# Tuning an antibody against a bacterial anti-anti-sigma factor

The target is a bacterial anti-anti-sigma factor, a type of protein that helps regulate transcription. The binding site spans several helices and nearby loops, mixing hydrophobic side chains with polar and acidic ones.

Target sequence: MSEVFKVTSRQAGKFIVIAVEGYINNLAGEKVLDEFNRRTAEGYRHFVLNLEKTQLVNSIGVSILIEMIEKTQEFNGSLAFCSLLPIIAKTFKIMGLTQYARVYETEAEAIAG

The starting antibody Fv: VH: QVQLQESGPGLVKPSETLSLTCTVSGSSSSSYQWHWVRQPPGKGLEGLGVIVGKILKKYNSALMSRVTISKDNSKSQVSLKMSSLTAADTAVYYCARLQTRRYEVVWGQGTTVTVSS VL: DIQMTQSPSSLSASLGDRVTISCSASQGIIDDLNWYQQKPDGTVKLLIYYASNLSSGVPSRFSGSGSGTDYTLTISSLQPEDIATYYCQQDFLVMRTFGGGTKLEIK

Antibody residues carry H: for the heavy chain or L: for the light chain, and unprefixed residues belong to the target. Numbering runs sequentially along each chain. All structures and outcomes here are computed predictions, untested by experiment.

Each candidate is built on the current lead, the best design so far.

## 1. H:Lys58Gln

Q: In CDR-H2, H:Lys58 hydrogen-bonds to the Ile94 backbone and rests against Met95. How should H:Lys58Gln rank against the starting design?

A: Above it in predicted binding, so it becomes the current lead. Glutamine still touches Met95 and now bonds to that residue's backbone. A neutral amide may suit this hydrophobic patch better than a charge.

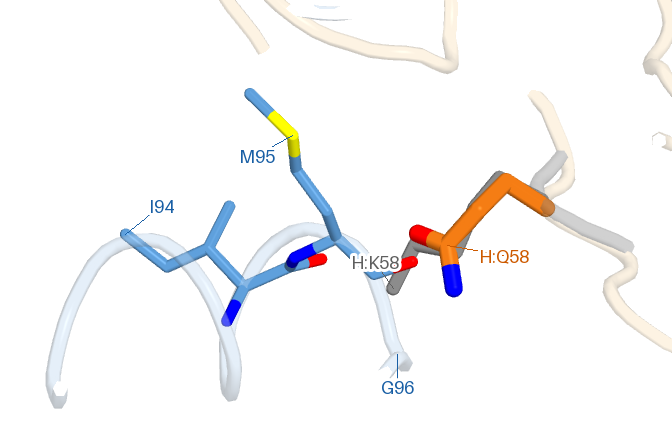
H:Lys58Gln, with the old side chain gray, the new one orange, and target residues Ile94, Met95 and Gly96 blue. In every panel, a dashed line is a polar contact in that particular model; some don't hold up in repeat predictions, and the text doesn't count them.

## 2. L:Val94Arg

Q: L:Val94, in CDR-L3, nestles against Ser59, Val62 and Met95. Would L:Val94Arg compromise the antibody's hold?

A: Yes, the predicted hold is far weaker, and valine stays. The candidate cannot be placed reliably, so its contacts are unknown. Arginine is probably too long and too charged for this spot.

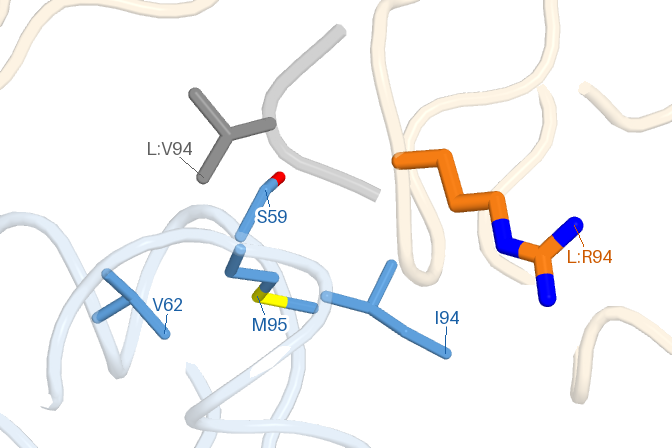
L:Val94Arg laid onto the earlier design's pose, near Ser59, Val62, Ile94 and Met95.

## 3. L:Leu93His

Q: Consider L:Leu93His, which replaces a CDR-L3 leucine touching Met95. Does it raise, lower or preserve binding?

A: It roughly preserves predicted binding, and the current lead stands. Histidine contacts both Ile94 and Met95, so its ring seems an adequate substitute for leucine.

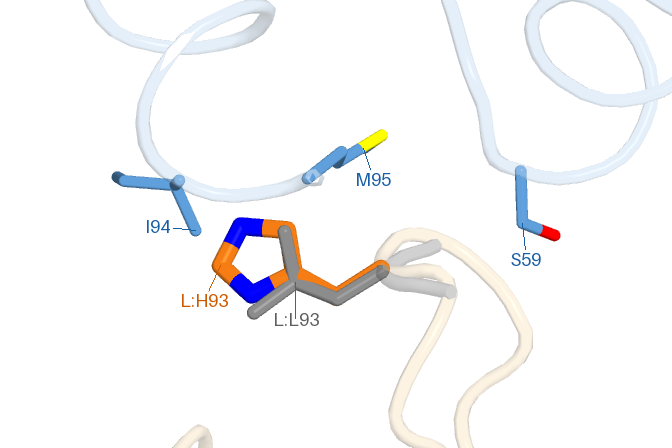
L:Leu93His beside Ser59, Ile94 and Met95.

## 4. L:Arg96Glu

Q: L:Arg96, in CDR-L3, hydrogen-bonds to Ser59. Is binding lower or higher after L:Arg96Glu?

A: Neither: the prediction is essentially the same, and arginine stays. Glutamate makes no lasting target contact, while H:Gln33 gains a bond to the Ser59 backbone. The arginine's bond may be worth little, or the new one may compensate.

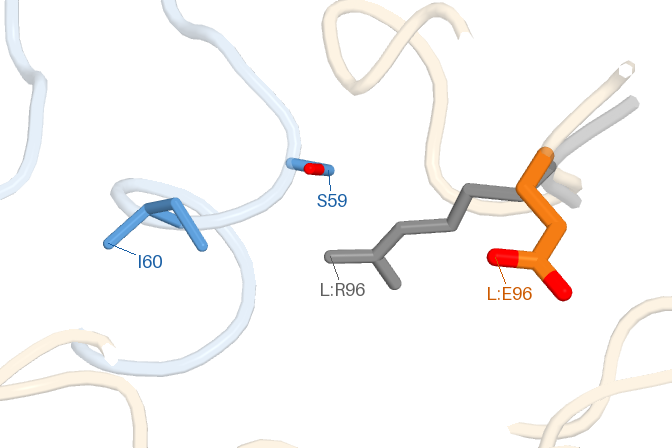
L:Arg96Glu near Ser59 and Ile60.

## 5. L:Tyr50Leu

Q: L:Tyr50, in CDR-L2, lies against Asn26 and bonds to its backbone and side chain. Where should L:Tyr50Leu rank?

A: About level with the current lead in predicted binding, and it is not adopted. Leucine only grazes Asn26, suggesting that the tyrosine's hydrogen bonds bring little net benefit.

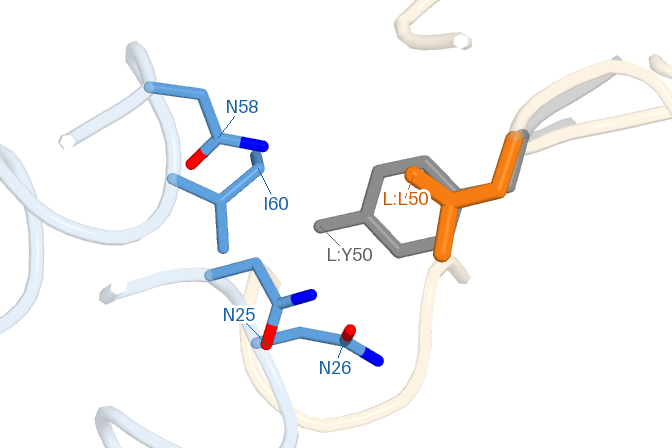
L:Tyr50Leu with Asn25, Asn26, Asn58 and Ile60.

## 6. L:Asp91Gly

Q: L:Asp91, in CDR-L3, bonds to Ser59 through both its own backbone and its side chain. Would L:Asp91Gly compromise the hold?

A: Unlikely: the hold is predicted to tighten greatly, and this becomes the current lead. Glycine keeps the backbone bond. H:Gln33 gains a bond to the Ser59 backbone and H:Leu98 meets Ile60, though some contacts elsewhere fade. Stripping water from a carboxylate here probably costs more than its hydrogen bond repays.

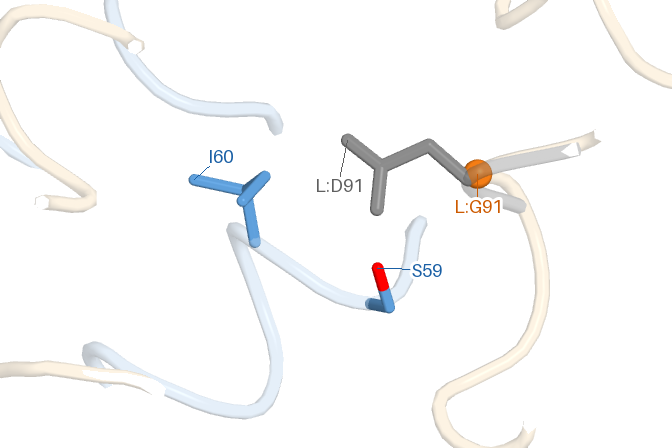
L:Asp91Gly beside Ser59 and Ile60.

## 7. H:Arg101Tyr + L:Gly91Asn

Q: Consider H:Arg101Tyr + L:Gly91Asn. The CDR-H3 arginine forms salt bridges with Glu30 and Glu67, and the glycine's backbone bonds to Ser59. Does the pair raise, lower or preserve binding?

A: It lowers predicted binding and is dropped. Tyrosine touches Glu30 without the salt bridges, and asparagine keeps the backbone bond. Lost charge pairing or renewed bulk near Ser59 could be responsible, but this candidate cannot separate them.

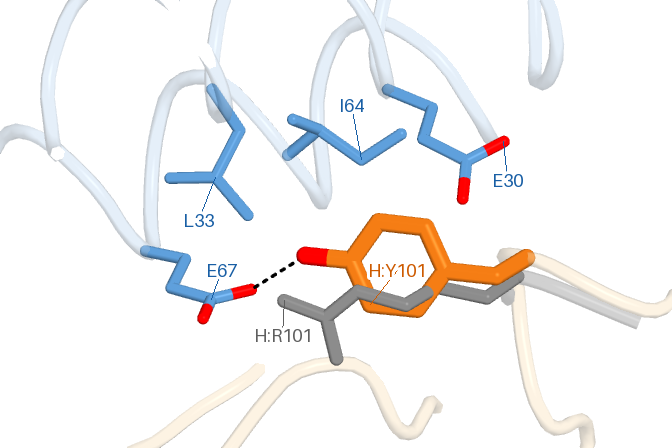
H:Arg101Tyr with Glu30, Leu33, Ile64 and Glu67.

## 8. H:Ser31Thr + H:Gly53Ile

Q: H:Ser31, in CDR-H1, touches Glu67, while H:Gly53, in CDR-H2, just brushes Glu70. Is binding lower or higher after H:Ser31Thr + H:Gly53Ile?

A: Far lower in the prediction, so neither is kept. Threonine bonds to Glu67, and isoleucine presses against Ile66, Glu67 and Glu70. These added contacts do not explain the loss. Replacing glycine might crowd the helix or strain the loop, although neither swap is isolated.

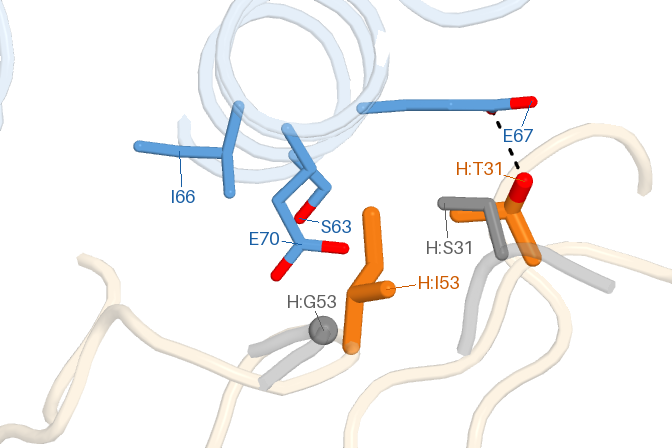
H:Ser31Thr + H:Gly53Ile near Ser63, Ile66, Glu67 and Glu70.

## 9. H:Ile55Asn + H:Arg101Asn

Q: H:Ile55, in CDR-H2, contacts Ile66, Glu70 and Tyr100, with its backbone bonding to the latter two. H:Arg101 pairs with Glu30 and Glu67. How should H:Ile55Asn + H:Arg101Asn rank?

A: Above the current lead in predicted binding, and both carry forward. H:Asn55 retains the backbone bonds and the packing against Tyr100, H:Asn101 merely skims Asn26 and Glu30, and H:Gln33 adds a bond to Ser59. The salt bridges appear dispensable, but neither swap can take the credit alone.

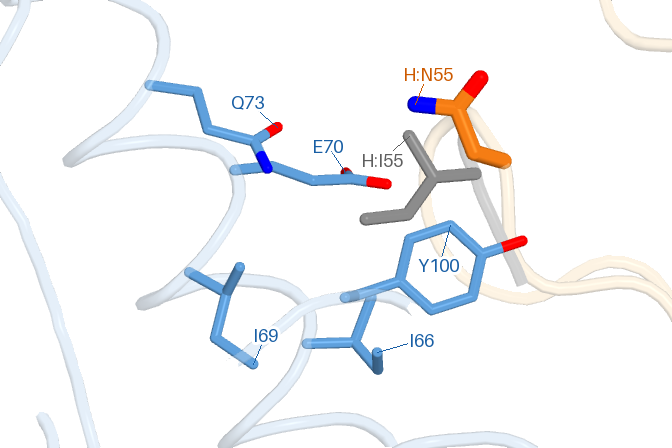
H:Ile55Asn with Ile66, Glu70 and Tyr100.

## 10. L:Leu93Gln

Q: L:Leu93 now lies against both Ile94 and Met95. Would L:Leu93Gln compromise the hold?

A: Yes, it is predicted to loosen, so leucine remains. Glutamine keeps Met95 but loses Ile94. Since the tolerated histidine reaches both, covering this patch may matter more than being strictly hydrophobic.

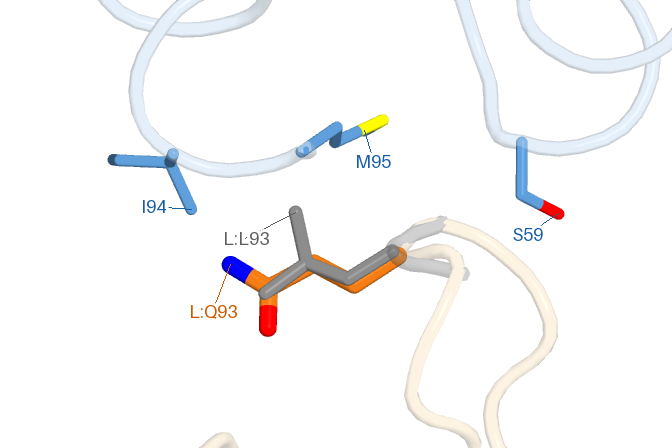
L:Leu93Gln beside Ser59, Ile94 and Met95.

## 11. H:Gln58Val

Q: Consider H:Gln58Val. The glutamine touches Met95 and now bonds to the backbones of Ile94 and Met95. Does the swap raise, lower or preserve binding?

A: It sharply lowers predicted binding, and glutamine stays. Valine finds no stable contact with the target. This position probably needs both reach and a hydrogen-bond donor, which lysine and glutamine offer and valine lacks.

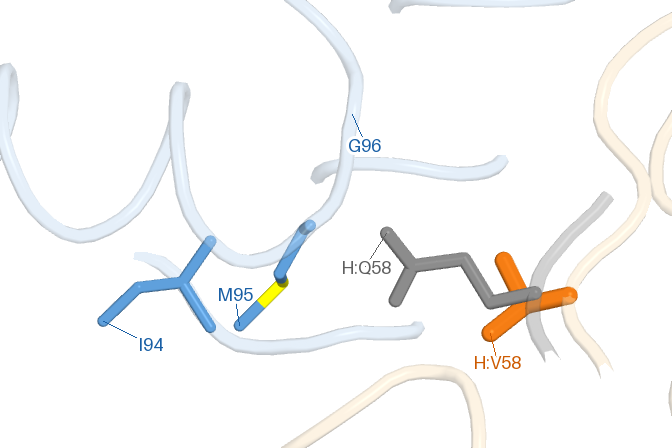
H:Gln58Val near Ile94, Met95 and Gly96.

## 12. H:Thr100Val + L:Asp32Ser

Q: H:Thr100, in CDR-H3, rests on Ile60, and L:Asp32, in CDR-L1, bonds to Asn58. Is binding lower or higher after H:Thr100Val + L:Asp32Ser?

A: Lower, as modelled, and the pair is set aside. Valine reaches Ile60 and Ile64, but serine hardly meets Tyr23 or Asn58. H:Gln58 also loses its bonds to the target backbone, and H:Gln33 loses one to Ser59. The lost hydrogen bonds may outweigh the extra packing, with either swap potentially responsible.

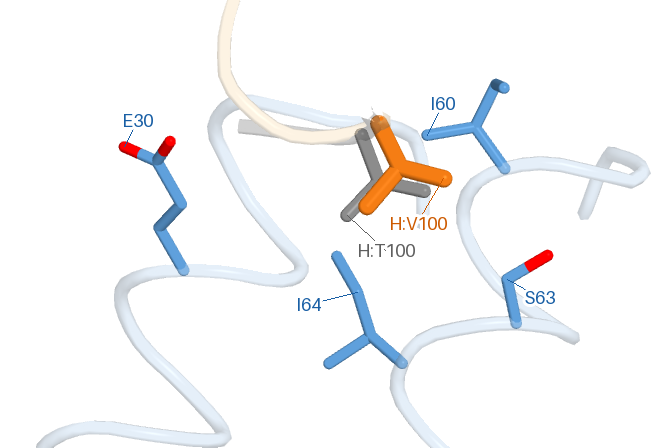
H:Thr100Val with Glu30, Ile60, Ser63 and Ile64.

## 13. L:Gly91Asp

Q: L:Gly91 holds Ser59 through a backbone hydrogen bond. How should L:Gly91Asp rank against the current lead?

A: Far below it in predicted binding, so glycine stays. Aspartate restores its side-chain bond to Ser59, but H:Gln33, H:Asn55 and L:Tyr50 lose bonds to Ser59, Glu70 and Asn26, respectively. This mirrors candidate 6 and suggests that aspartate's charge or bulk fits poorly here.

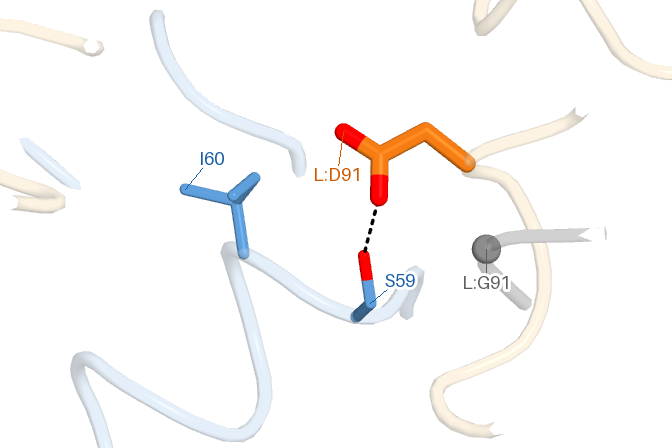
L:Gly91Asp beside Ser59 and Ile60.

## 14. H:Lys54Asn + L:Phe92Tyr

Q: H:Lys54, in CDR-H2, touches Glu70 and bonds to it through its own backbone. L:Phe92, in CDR-L3, lies on Asn58 and shares a backbone-to-backbone bond with Ser59. Would H:Lys54Asn + L:Phe92Tyr compromise the hold?

A: Unlikely: it is expected to tighten, and both join the current lead. The old contacts survive, and tyrosine adds packing and a hydrogen bond with Thr91. H:Asn55 also gains a bond to Glu70, and L:Ile30 reaches Asn58. The new hydroxyl is a plausible contributor, though neither swap is tested alone.

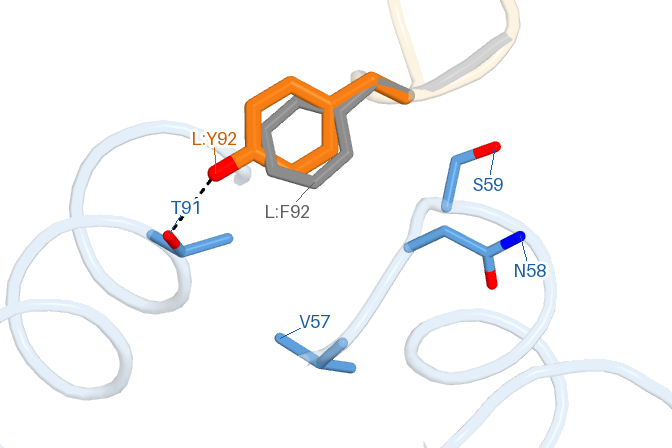
L:Phe92Tyr with Val57, Asn58, Ser59 and Thr91.

## 15. L:Arg96His

Q: Consider L:Arg96His, replacing the arginine that bonds to Ser59. Does it raise, lower or preserve binding?

A: It roughly preserves predicted binding, leaving the current lead unchanged. Histidine makes only faint contact with Ser59. Together with the glutamate result, this suggests that neither the bond nor the positive charge is essential.

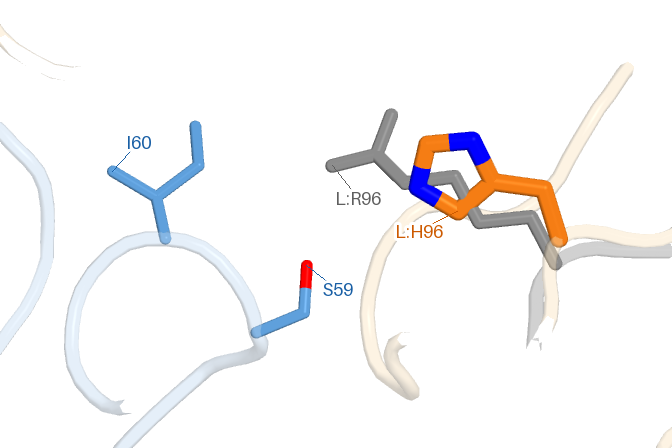
L:Arg96His near Ser59 and Ile60.

## 16. H:Gly53Arg

Q: H:Gly53 lightly brushes Ile66 and Glu70. Is binding lower or higher after H:Gly53Arg?

A: Far lower in the prediction, and glycine remains. Arginine lies against Ile66 and forms salt bridges with Glu67 and Glu70, contacts that look attractive and do not explain the drop. As with isoleucine in candidate 8, the loop may need glycine's small size or backbone freedom.

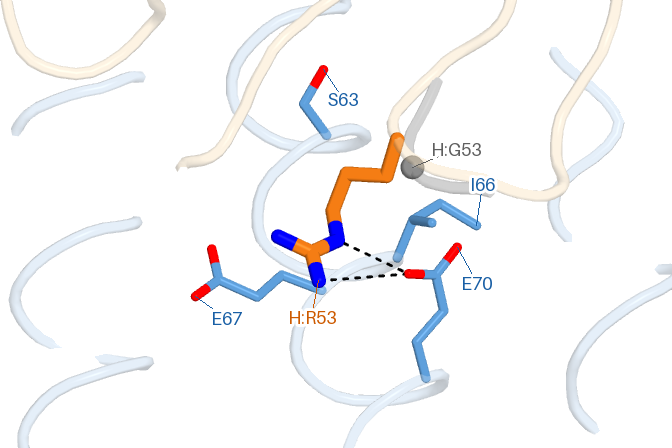
H:Gly53Arg with Ser63, Ile66, Glu67 and Glu70.

## 17. H:Gln58Val + L:Ile30Ser

Q: H:Gln58 bonds to the Ile94 and Met95 backbones, while L:Ile30, in CDR-L1, covers Tyr23, Leu56 and Asn58. Where should H:Gln58Val + L:Ile30Ser rank?

A: Far below the current lead in predicted binding, so neither is kept. Valine scarcely reaches Met95, and serine trades the isoleucine's packing for a bond from its backbone to Tyr23. H:Gln58Val alone causes a large predicted loss in candidate 11, so the serine's effect remains unknown.

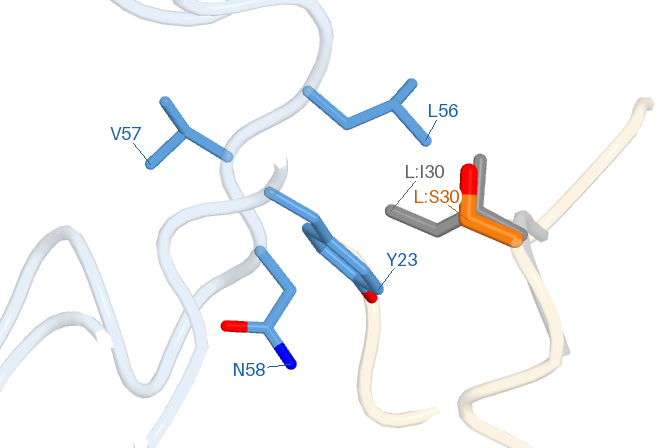
L:Ile30Ser near Tyr23, Leu56, Val57 and Asn58.

## The final design

Candidate 14 is the overall best, with far better predicted binding than the start and a confidently modelled interface. It carries H:Lys54Asn + H:Ile55Asn + H:Lys58Gln + H:Arg101Asn + L:Asp91Gly + L:Phe92Tyr.

Final sequence: VH: QVQLQESGPGLVKPSETLSLTCTVSGSSSSSYQWHWVRQPPGKGLEGLGVIVGNNLKQYNSALMSRVTISKDNSKSQVSLKMSSLTAADTAVYYCARLQTNRYEVVWGQGTTVTVSS VL: DIQMTQSPSSLSASLGDRVTISCSASQGIIDDLNWYQQKPDGTVKLLIYYASNLSSGVPSRFSGSGSGTDYTLTISSLQPEDIATYYCQQGYLVMRTFGGGTKLEIK

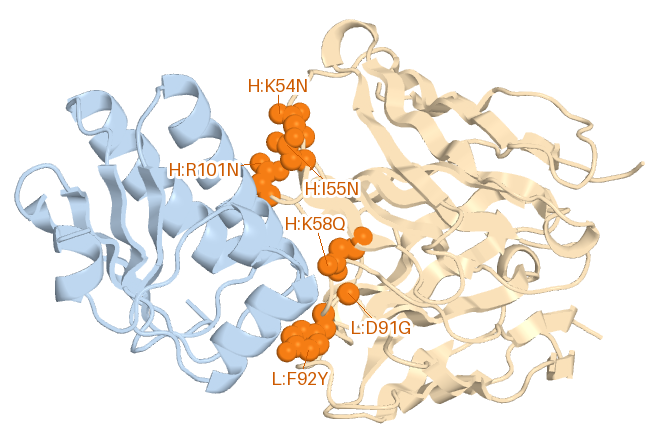
The whole final complex, with the target pale blue, the binder pale orange, and side chains that differ from the start as orange spheres.

## What this target wants from a binder

Around Asn58, Ser59 and Ile60, the predictions favor backbone hydrogen bonds from CDR-L3, with L:Gly91 strongly preferred over aspartate. L:Tyr92 extends this patch to Thr91, though its benefit is seen only in a pair. H:Gln33 and L:Asp32 supply further hydrogen bonds, while H:Leu98, H:Thr100 and H:Tyr103 surround Ile60.

At Ile94 and Met95, they favor a long, neutral hydrogen-bond donor, H:Gln58, that reaches the target backbone. Beside it belong compact L:Val94 and a side chain covering both target residues, such as L:Leu93 or histidine.

Along Ile66 and Glu70, they favor keeping H:Gly53, with H:Asn54 and H:Asn55 bonding to Glu70 through their backbones. Salt bridges to the target's glutamates appear optional, and L:Tyr50 and L:Arg96 tolerate the replacements tried.

The changes to avoid, by these predictions, are bulk in place of H:Gly53, aspartate in place of L:Gly91, arginine in place of L:Val94, and a short nonpolar side chain in place of H:Gln58. At this site, a side chain that fits seems to matter more than one that adds contacts.